The target is a helix-turn-helix transcriptional regulator from Lactobacillaceae, or possibly one domain of it. The site is a patch of helices and adjoining loops, where hydrophobic side chains lie beside charged ones, and the binder is a 117-residue nanobody.

Target sequence: MNFALINLRNEHKLSQRELGVFVGCSDGTISKIELGKIYPSMELAIKLANFFDITIDELVGRKNEQGRDTLQQKD

Starting nanobody: EVQLVESGGGLVQPGRSLTLSCAASGSSISNYNMGWYRQAPGKQRELVAAITSGSINAADSVKGRFTISRDNAKNSIYLQMNSLRPEDTALYYCARFRRPSAIHRYWGQGTQVTVSS

Here is the predicted structure of the unmutated complex.
């Protein structure tokens, strides 16, 4: 399951159909991504990230490698 | 606060075209997500077209027939409806969303579209 996408959509109080209209795909496509059955295309991933105003890394749960020590700082 | 006023509805025959307008006042619509919803009697309200900063899209049920557009200078959005069908009969609403969220939707009063012989 893609918990990041499920949580983002529910936080914004959108149905899968509404999100699909905003980003240009079917509700079935949103459902399959959320269930983990498919990955979004790069084009769709960009549209989703832009819609939610997040990075693609945040959308897919990818660790950020550019800032080697961007992990949480200890006190 | 934004106020939204829809216009352009009416009675039309199947196969004809109609253009809906939504004029916003009180606040700019620039860089806000905007959409057209419709609600037919006994049905849930459905989003039929949306415009974002990155895309213009329509729901599958109206794809190829309905096109949303935005004119920032007139602080307005439009819905071009072609090849109208009886099932398009509904009260049509313009909506503005708080970016990036749909939680704070602002609605107009709606404009009736009736497609009948």
């Amino acid at each position: 399951m893609n918990f990041a996408l499920i949580n983002l959509r529910n936080e914004h109080k959108l149905s899968q159909r509404e999100l699909g209209v905003f980003v240009g795909c079917s509700d079935g496509t949103i459902s399959k991504i959320e269930l983990g059955k498919i990955y979004p295309s790069m084009e769709l991933a960009i549209k989703l990230a832009n819609f939610f105003d997040i990075t693609i890394d945040e959308l897919v749960g990818r660790k950020n490698e550019q800032g080697r020590d961007t992990l949480q700082q200890k006190d | 606060e934004v106020q939204l006023v829809e216009s352009g509805g009416g009675l039309v025959q199947p196969g004809r075209s109609l253009t809906l307008s939504c004029a916003a006042s009180g606040s700019s619509i620039s860089n806000y997500n905007m959409g057209w919803y419709r609600q037919a009697p006994g049905k849930q309200r459905e989003l039929v077209a949306a415009i974002t900063s990155g895309s213009i899209n329509a729901a599958d049920s109206v794809k190829g027939r309905f096109t949303i557009s935005r004119d920032n200078a007139k602080n307005s959005i439009y819905l071009q409806m072609n090849s109208l069908r009886p099932e398009d009969t509904a009260l049509y609403y313009c909506a503005r969303f708080r970016r990036p969220s749909a939680i704070h939707r602002y609605w107009g009063q709606g404009t009736q579209v009736t497609v009948s012989s």

Residues are numbered sequentially along each chain, rather than by an antibody scheme. All structures here are computational predictions, and every outcome is calculated at the interface rather than measured.

The starting interface centres on the target's Phe22, which is surrounded by nanobody residues from all three binding loops (CDRs) and the framework: Asn33, Leu47, Ala50, Thr52 and Phe97. Nearby, target Glu18 pairs with the nanobody's Tyr37 and Arg105, while CDR3 lies along target His12, Lys13 and Leu14. Each candidate is made from the best design so far, called the parent.

## Candidate 1: Asn57→Gln/Ser101→Asp

Asn57 in CDR2 hydrogen-bonds to the target backbone at Val21 and Phe22 and rests against Gly24. Ser101 in CDR3 touches target His12.

The modelled interface deteriorates sharply, and the nanobody can no longer be placed reliably. Backbone hydrogen bonds demand precise geometry, so glutamine may simply be too long, although the new aspartate could share the blame.

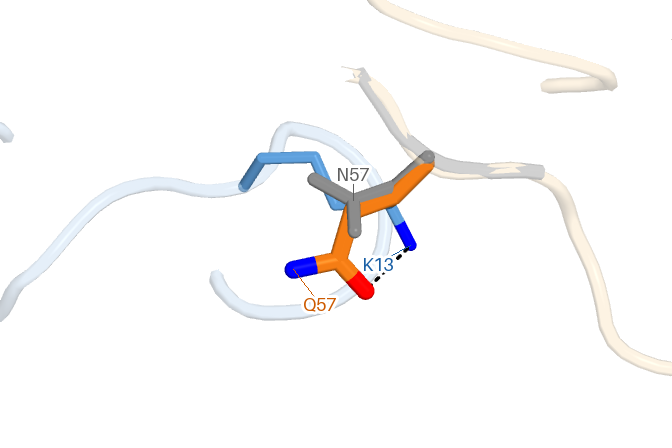
Asn57→Gln near target Lys13, with the parent laid onto the new pose, the old side chain in gray, the new one in orange and the target in blue. The close-ups each come from a single predicted structure, whose polar contacts are dashed; the text counts only contacts that most of the models share.

## Candidate 2: Thr52→Glu/Asn57→Phe

Both replacements fall in CDR2, where Thr52 lies against target Phe22 and Asn57 holds the adjacent target backbone.

This candidate is predicted to bind far more weakly, with no dependable pose. Phenylalanine cannot reproduce the amide's hydrogen bonds, and glutamate would bring a charge close to an aromatic ring. Either could be responsible.

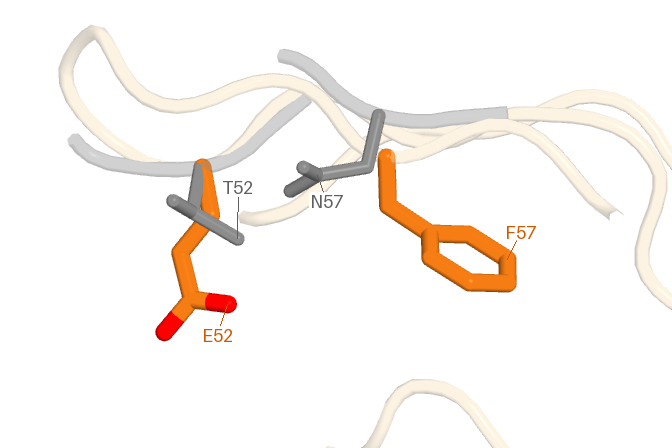
Thr52→Glu/Asn57→Phe, with the parent overlaid on the new pose and no target residue close enough to draw.

## Candidate 3: Ala58→Leu/Ser101→Arg

Ala58 in CDR2 only grazes target Val21, while Ser101 in CDR3 sits against target His12.

The modelled interface deteriorates severely. Both new side chains are much larger and may not fit, but the pose is too uncertain to reveal a cause.

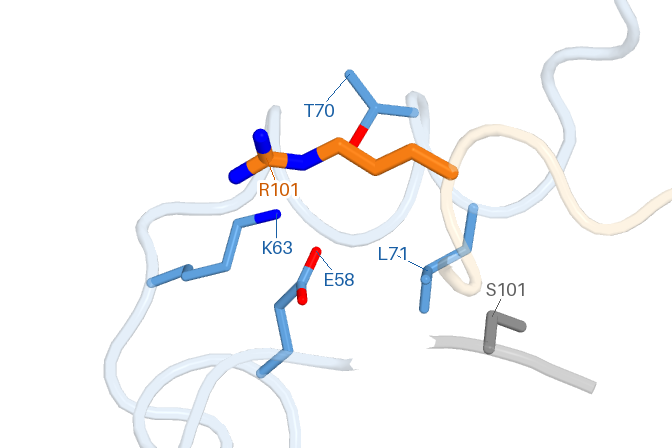
Ser101→Arg with target Glu58, Lys63, Thr70 and Leu71, the parent superimposed on the new pose.

## Candidate 4: Asn33→His/Ser55→Glu

Asn33 in CDR1 touches target Phe22, and Ser55 in CDR2 hydrogen-bonds to that residue's backbone.

The candidate is predicted to bind more tightly and becomes the parent. His33 keeps the Phe22 contact, reaches target Phe51 and hydrogen-bonds to its backbone. Glu55 trades the serine's bond for a salt bridge with target Lys47, and the nanobody's Ala102 settles against target His12. The gain probably comes from this wider footprint, though neither replacement can be credited alone.

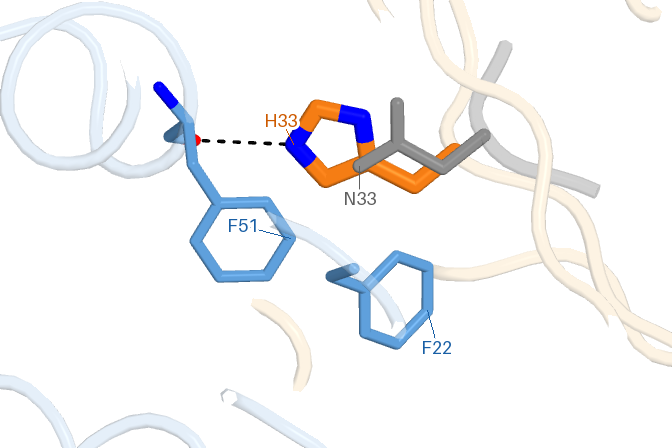
Asn33→His beside target Phe22 and Phe51.

## Candidate 5: Asn57→Asp/Ile103→Met

Asn57 still bonds to the backbone of target Val21 and Phe22. Ile103 in CDR3 now only brushes target Glu11, His12 and Lys13.

Predicted binding is much weaker, and no trustworthy pose emerges. Aspartate has nearly the shape of asparagine but lacks its hydrogen-bond donor, so it would be a poor partner for backbone carbonyls. That is a plausible cause, although methionine's effect cannot be separated out.

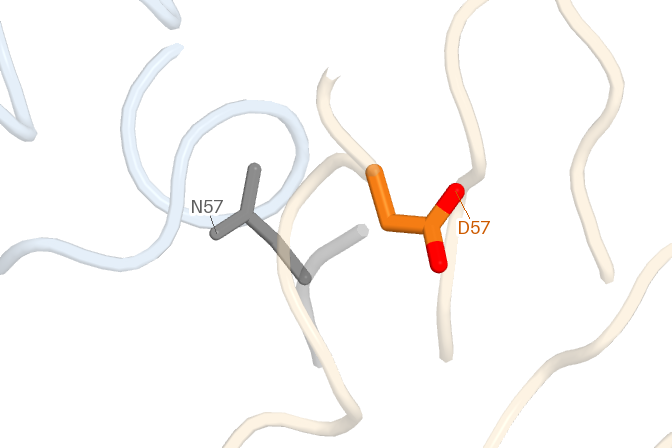
Asn57→Asp, with the parent laid onto the new pose and no target residue within drawing range.

## Candidate 6: Phe97→Leu/Arg105→Tyr

In CDR3, Phe97 contacts target Leu14 and Phe22. Arg105 forms a salt bridge with target Glu18 and a hydrogen bond to the backbone of Lys13.

The modelled interface comes out about level, so the parent stays. Leu97 retains Phe22, while Tyr105 merely skims target His12 and Leu14. Elsewhere in the nanobody, Tyr37 loses its bond to Glu18, Thr52 leaves Phe22, and Ala50 meets target Val21. The contacts do not explain why these losses cost so little.

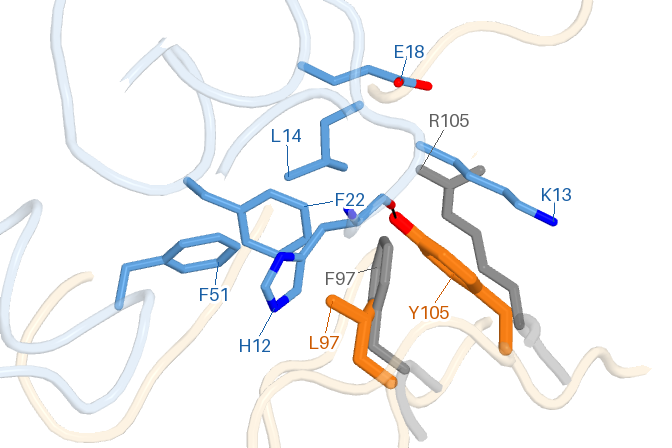
Phe97→Leu/Arg105→Tyr among target His12, Lys13, Leu14, Glu18, Phe22 and Phe51.

## Candidate 7: His33→Phe/Ala102→Asn

His33 spans target Phe22 and Phe51 and bonds to the latter's backbone. Ala102 in CDR3 rests on target His12.

With these replacements the modelled interface deteriorates. Phe33 still touches Phe51 but gives up Phe22 and the hydrogen bond, and Asn102 hardly reaches His12. An aromatic ring alone may be insufficient at position 33, where histidine also supplies polar nitrogens.

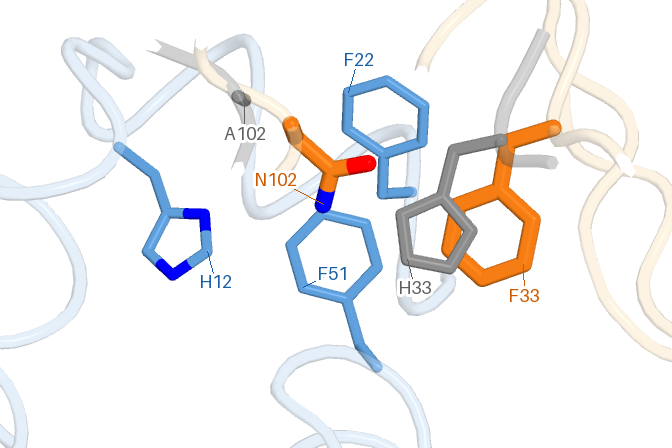
His33→Phe/Ala102→Asn with target His12, Phe22 and Phe51.

## Candidate 8: Arg99→Ile/Ile103→Gly

Within CDR3, Arg99 has no consistent partner on the target, and Ile103 lightly touches target Glu11, His12 and Lys13.

The modelled interface improves, and both replacements are carried forward. Ile99 nestles against target His12 and Phe52. Gly103 only grazes His12, and neighbouring Ala102 loses its close contact there. A branched hydrocarbon likely suits these rings better than a flexible, charged arginine, though glycine may also help by letting the loop rearrange.

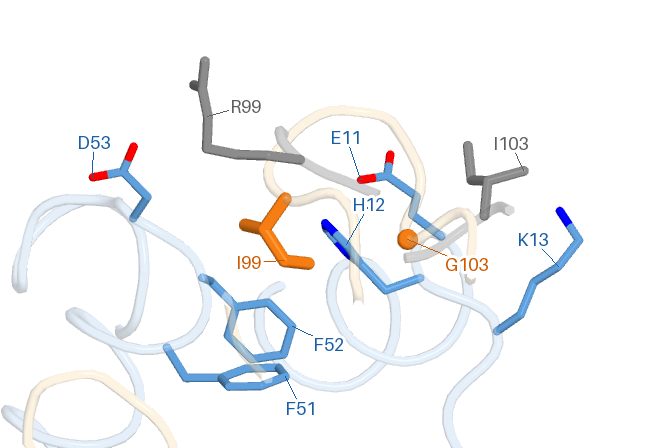
Arg99→Ile/Ile103→Gly with target Glu11, His12, Lys13, Phe51, Phe52 and Asp53.

## Candidate 9: Gly103→Pro/Arg105→Asn

Gly103 makes only glancing contact with target His12, whereas Arg105 ties CDR3 to target Glu18 and the Lys13 backbone.

The result is predicted to bind more weakly. Neither new residue holds a lasting contact with the target. Asparagine is neutral and probably too short to stand in for arginine, and proline may restrict the loop's shape.

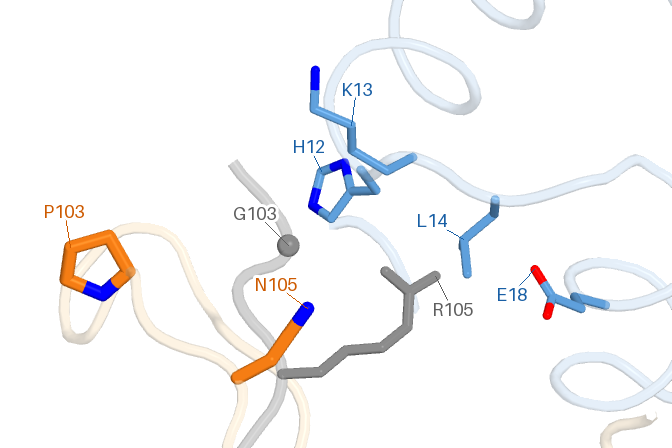
Gly103→Pro/Arg105→Asn with target His12, Lys13, Leu14 and Glu18.

## Candidate 10: Glu55→Gln/Ala102→Thr

Glu55 in CDR2 forms the salt bridge with target Lys47. Ala102 in CDR3 sits at the fringe of target Glu11 and His12.

Here the modelled interface deteriorates. Gln55 hydrogen-bonds to Lys47 and to the target backbone at Phe22 and Val23, while Thr102 stays peripheral. Because glutamine preserves size but removes charge, this suggests that neutral hydrogen bonds do not make up for the ion pair, although threonine could also carry a cost.

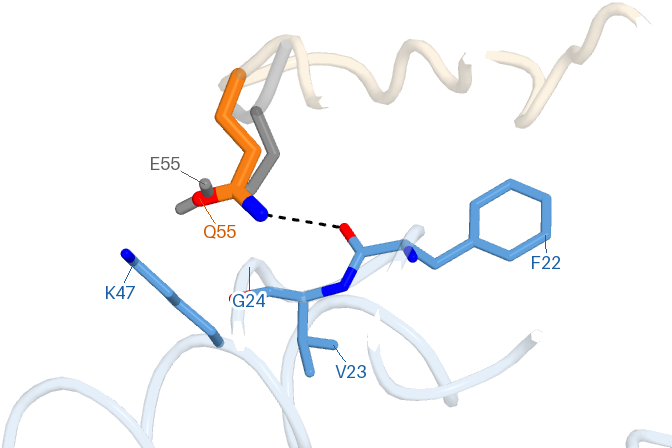
Glu55→Gln beside target Phe22, Val23, Gly24 and Lys47.

## Candidate 11: His33→Leu/Met34→Tyr

These positions are neighbours in CDR1. His33 engages target Phe22 and Phe51, and Met34 scarcely touches Phe22.

Binding is predicted to be far weaker. Leu33 keeps only the packing against Phe51, without the backbone bond, and Tyr34 finds no stable target contact. Losing histidine probably matters. Position 34 also usually points into a nanobody's core, where a bulky tyrosine could disturb the loop.

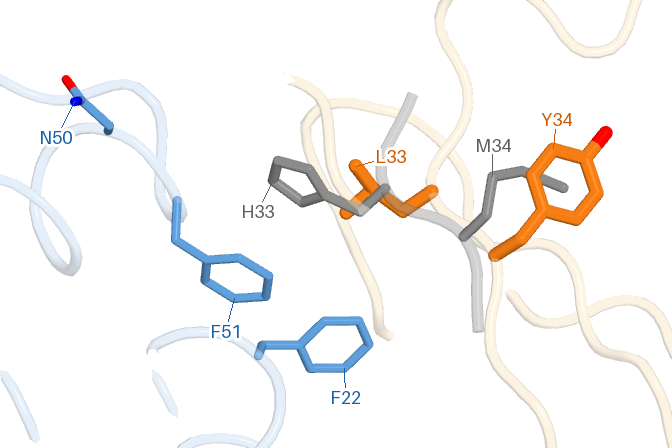
His33→Leu/Met34→Tyr near target Phe22, Asn50 and Phe51.

## Candidate 12: Pro100→Met/Arg105→Gly

Pro100 in CDR3 brushes target His12 and Phe52. Further along the loop, Arg105 holds target Glu18 and the Lys13 backbone.

This design is predicted to bind more weakly than the parent. Neither replacement keeps a regular contact, and the nanobody's Ile99 slips off target Phe52. Besides removing a salt bridge, the changes may loosen CDR3, since they take away a rigid proline and add a flexible glycine.

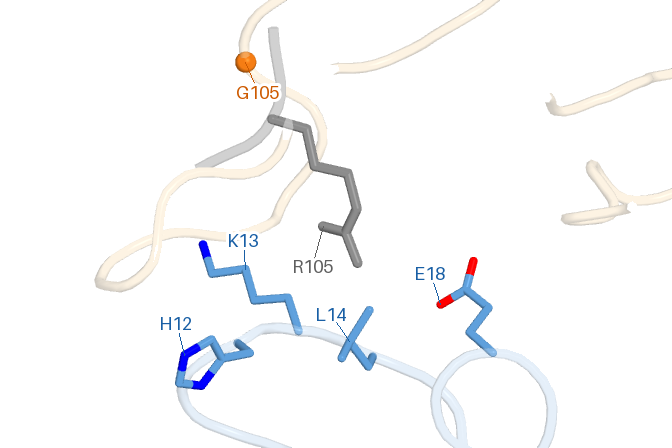
Arg105→Gly with target His12, Lys13, Leu14 and Glu18.

## Candidate 13: Ala50→Tyr/Asn57→Ser

In CDR2, Ala50 sits directly against target Phe22, and Asn57 bonds to the target backbone at Val21 and Phe22.

The modelled interface deteriorates drastically, leaving the nanobody's placement uncertain. Tyrosine may fill the space that Phe22 needs, and serine may be too short to reach the backbone.

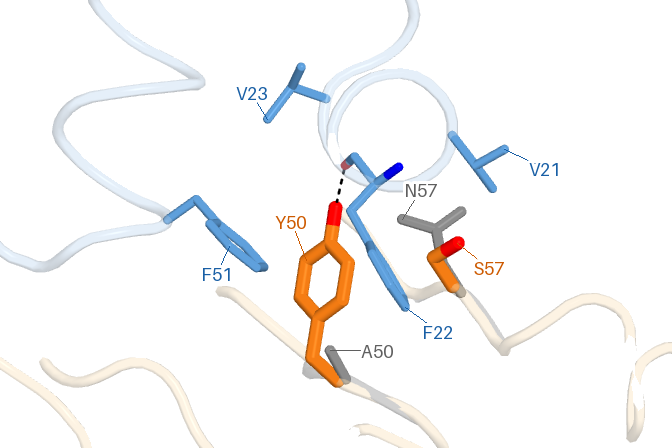
Ala50→Tyr/Asn57→Ser with target Val21, Phe22, Val23 and Phe51, the parent overlaid on the new pose.

## Candidate 14: Ala59→Tyr/Gly103→Asp

Ala59 in CDR2 just reaches target Val21, and Gly103 in CDR3 just reaches target His12.

The candidate is predicted to bind much more weakly. Yet Tyr59 lies against target Arg17 and Val21 and hydrogen-bonds to Arg17, while Asp103 has no persistent partner. These contacts do not account for the drop. One possibility is that aspartate disfavours a loop shape that glycine allows.

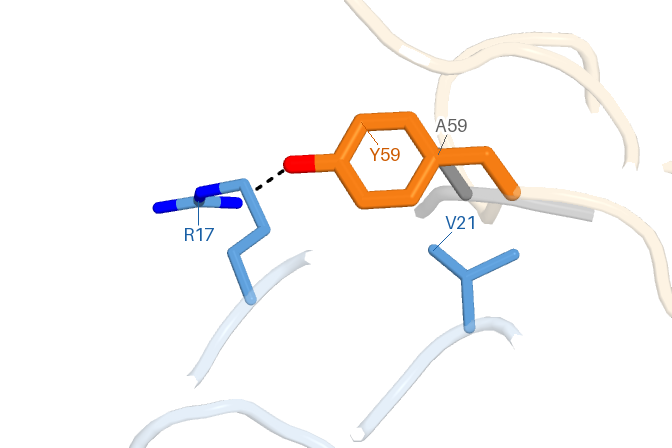
Ala59→Tyr beside target Arg17 and Val21.

## Candidate 15: Pro100→Arg/Ala102→Arg

Both CDR3 residues make faint contact with the target, Pro100 at His12 and Phe52, and Ala102 at Glu11 and His12.

The modelled interface improves, making this the new parent. Arg100 has no regular partner, and Arg102 only skims target Glu11, His12 and Lys13. The gains appear at other CDR3 positions: Ile99 now reaches target Phe51 and bonds through its own backbone to His12, while Arg105 adds a bond to the His12 backbone. The arginines may therefore act indirectly, by reseating the loop.

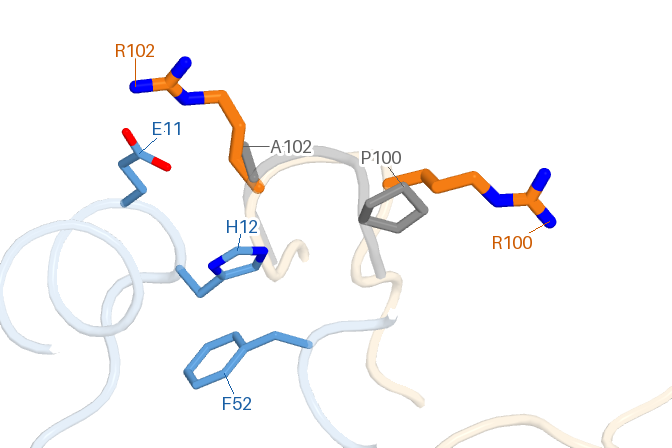
Pro100→Arg/Ala102→Arg with target Glu11, His12 and Phe52.

## Candidate 16: Ile99→Arg/Gly103→Ala

Ile99 lies against target His12, Phe51 and Phe52, with its backbone bonded to His12. Gly103 still grazes that histidine.

Predicted binding weakens, and the parent is kept. Arg99 and Arg100 form salt bridges with target Asp53, Ala103 touches target Lys13, and the nanobody's Thr52 meets target Phe22. These additions apparently fail to repay the lost isoleucine contacts, perhaps because surface charges are already well satisfied by water.

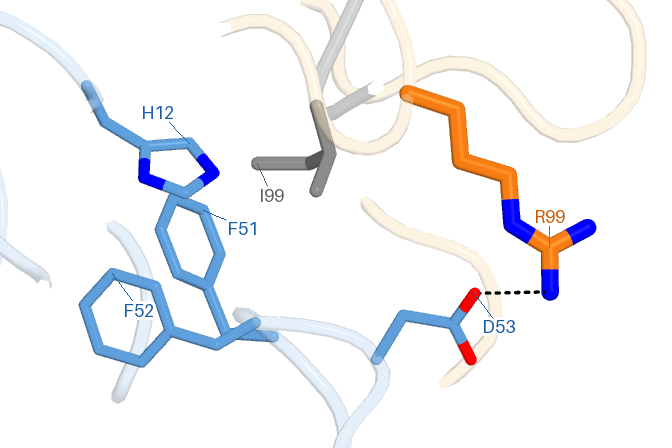
Ile99→Arg with target His12, Phe51, Phe52 and Asp53.

## What this target wants from a binder

The best design is candidate 15, which is predicted to bind far more tightly than the starting nanobody and has a confidently modelled interface. It carries Asn33→His/Ser55→Glu/Arg99→Ile/Pro100→Arg/Ala102→Arg/Ile103→Gly.

Final sequence: EVQLVESGGGLVQPGRSLTLSCAASGSSISNYHMGWYRQAPGKQRELVAAITSGEINAADSVKGRFTISRDNAKNSIYLQMNSLRPEDTALYYCARFRIRSRGHRYWGQGTQVTVSS

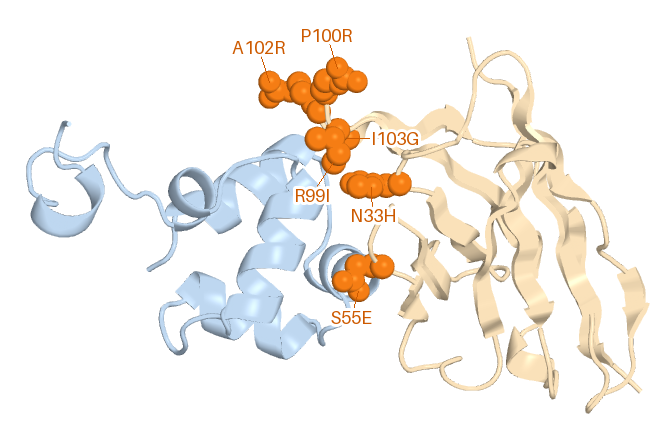
The whole final complex, with the target in pale blue, the nanobody in pale orange and the side chains that differ from the start as orange spheres.

Every candidate changes two positions, so lessons about single residues remain inferences. The predictions favor a hydrophobic cradle for target Phe22, built from the nanobody's Leu47, a small Ala50 and Phe97, where leucine also appears tolerable. They also favor extending that contact to target Phe51 and Phe52, using a ring that can hydrogen-bond at position 33 and a branched hydrophobic side chain at 99.

Around this core, the favored binder has Asn57 against the target backbone, a negative charge at 55 facing target Lys47, and Tyr37 and Arg105 facing target Glu18. A large side chain seems useful at 105, since the tyrosine candidate holds level while those with asparagine or glycine fall behind. Arg100, Ala102→Arg and Gly103 may serve mainly to position CDR3.

Above all, the predictions argue against replacing Asn57, as every candidate that does so loses a reliable pose. They also discourage purely hydrophobic substitutes for His33, arginine at 99 and, less certainly, added bulk at 34, 50, 58, 59 or 101.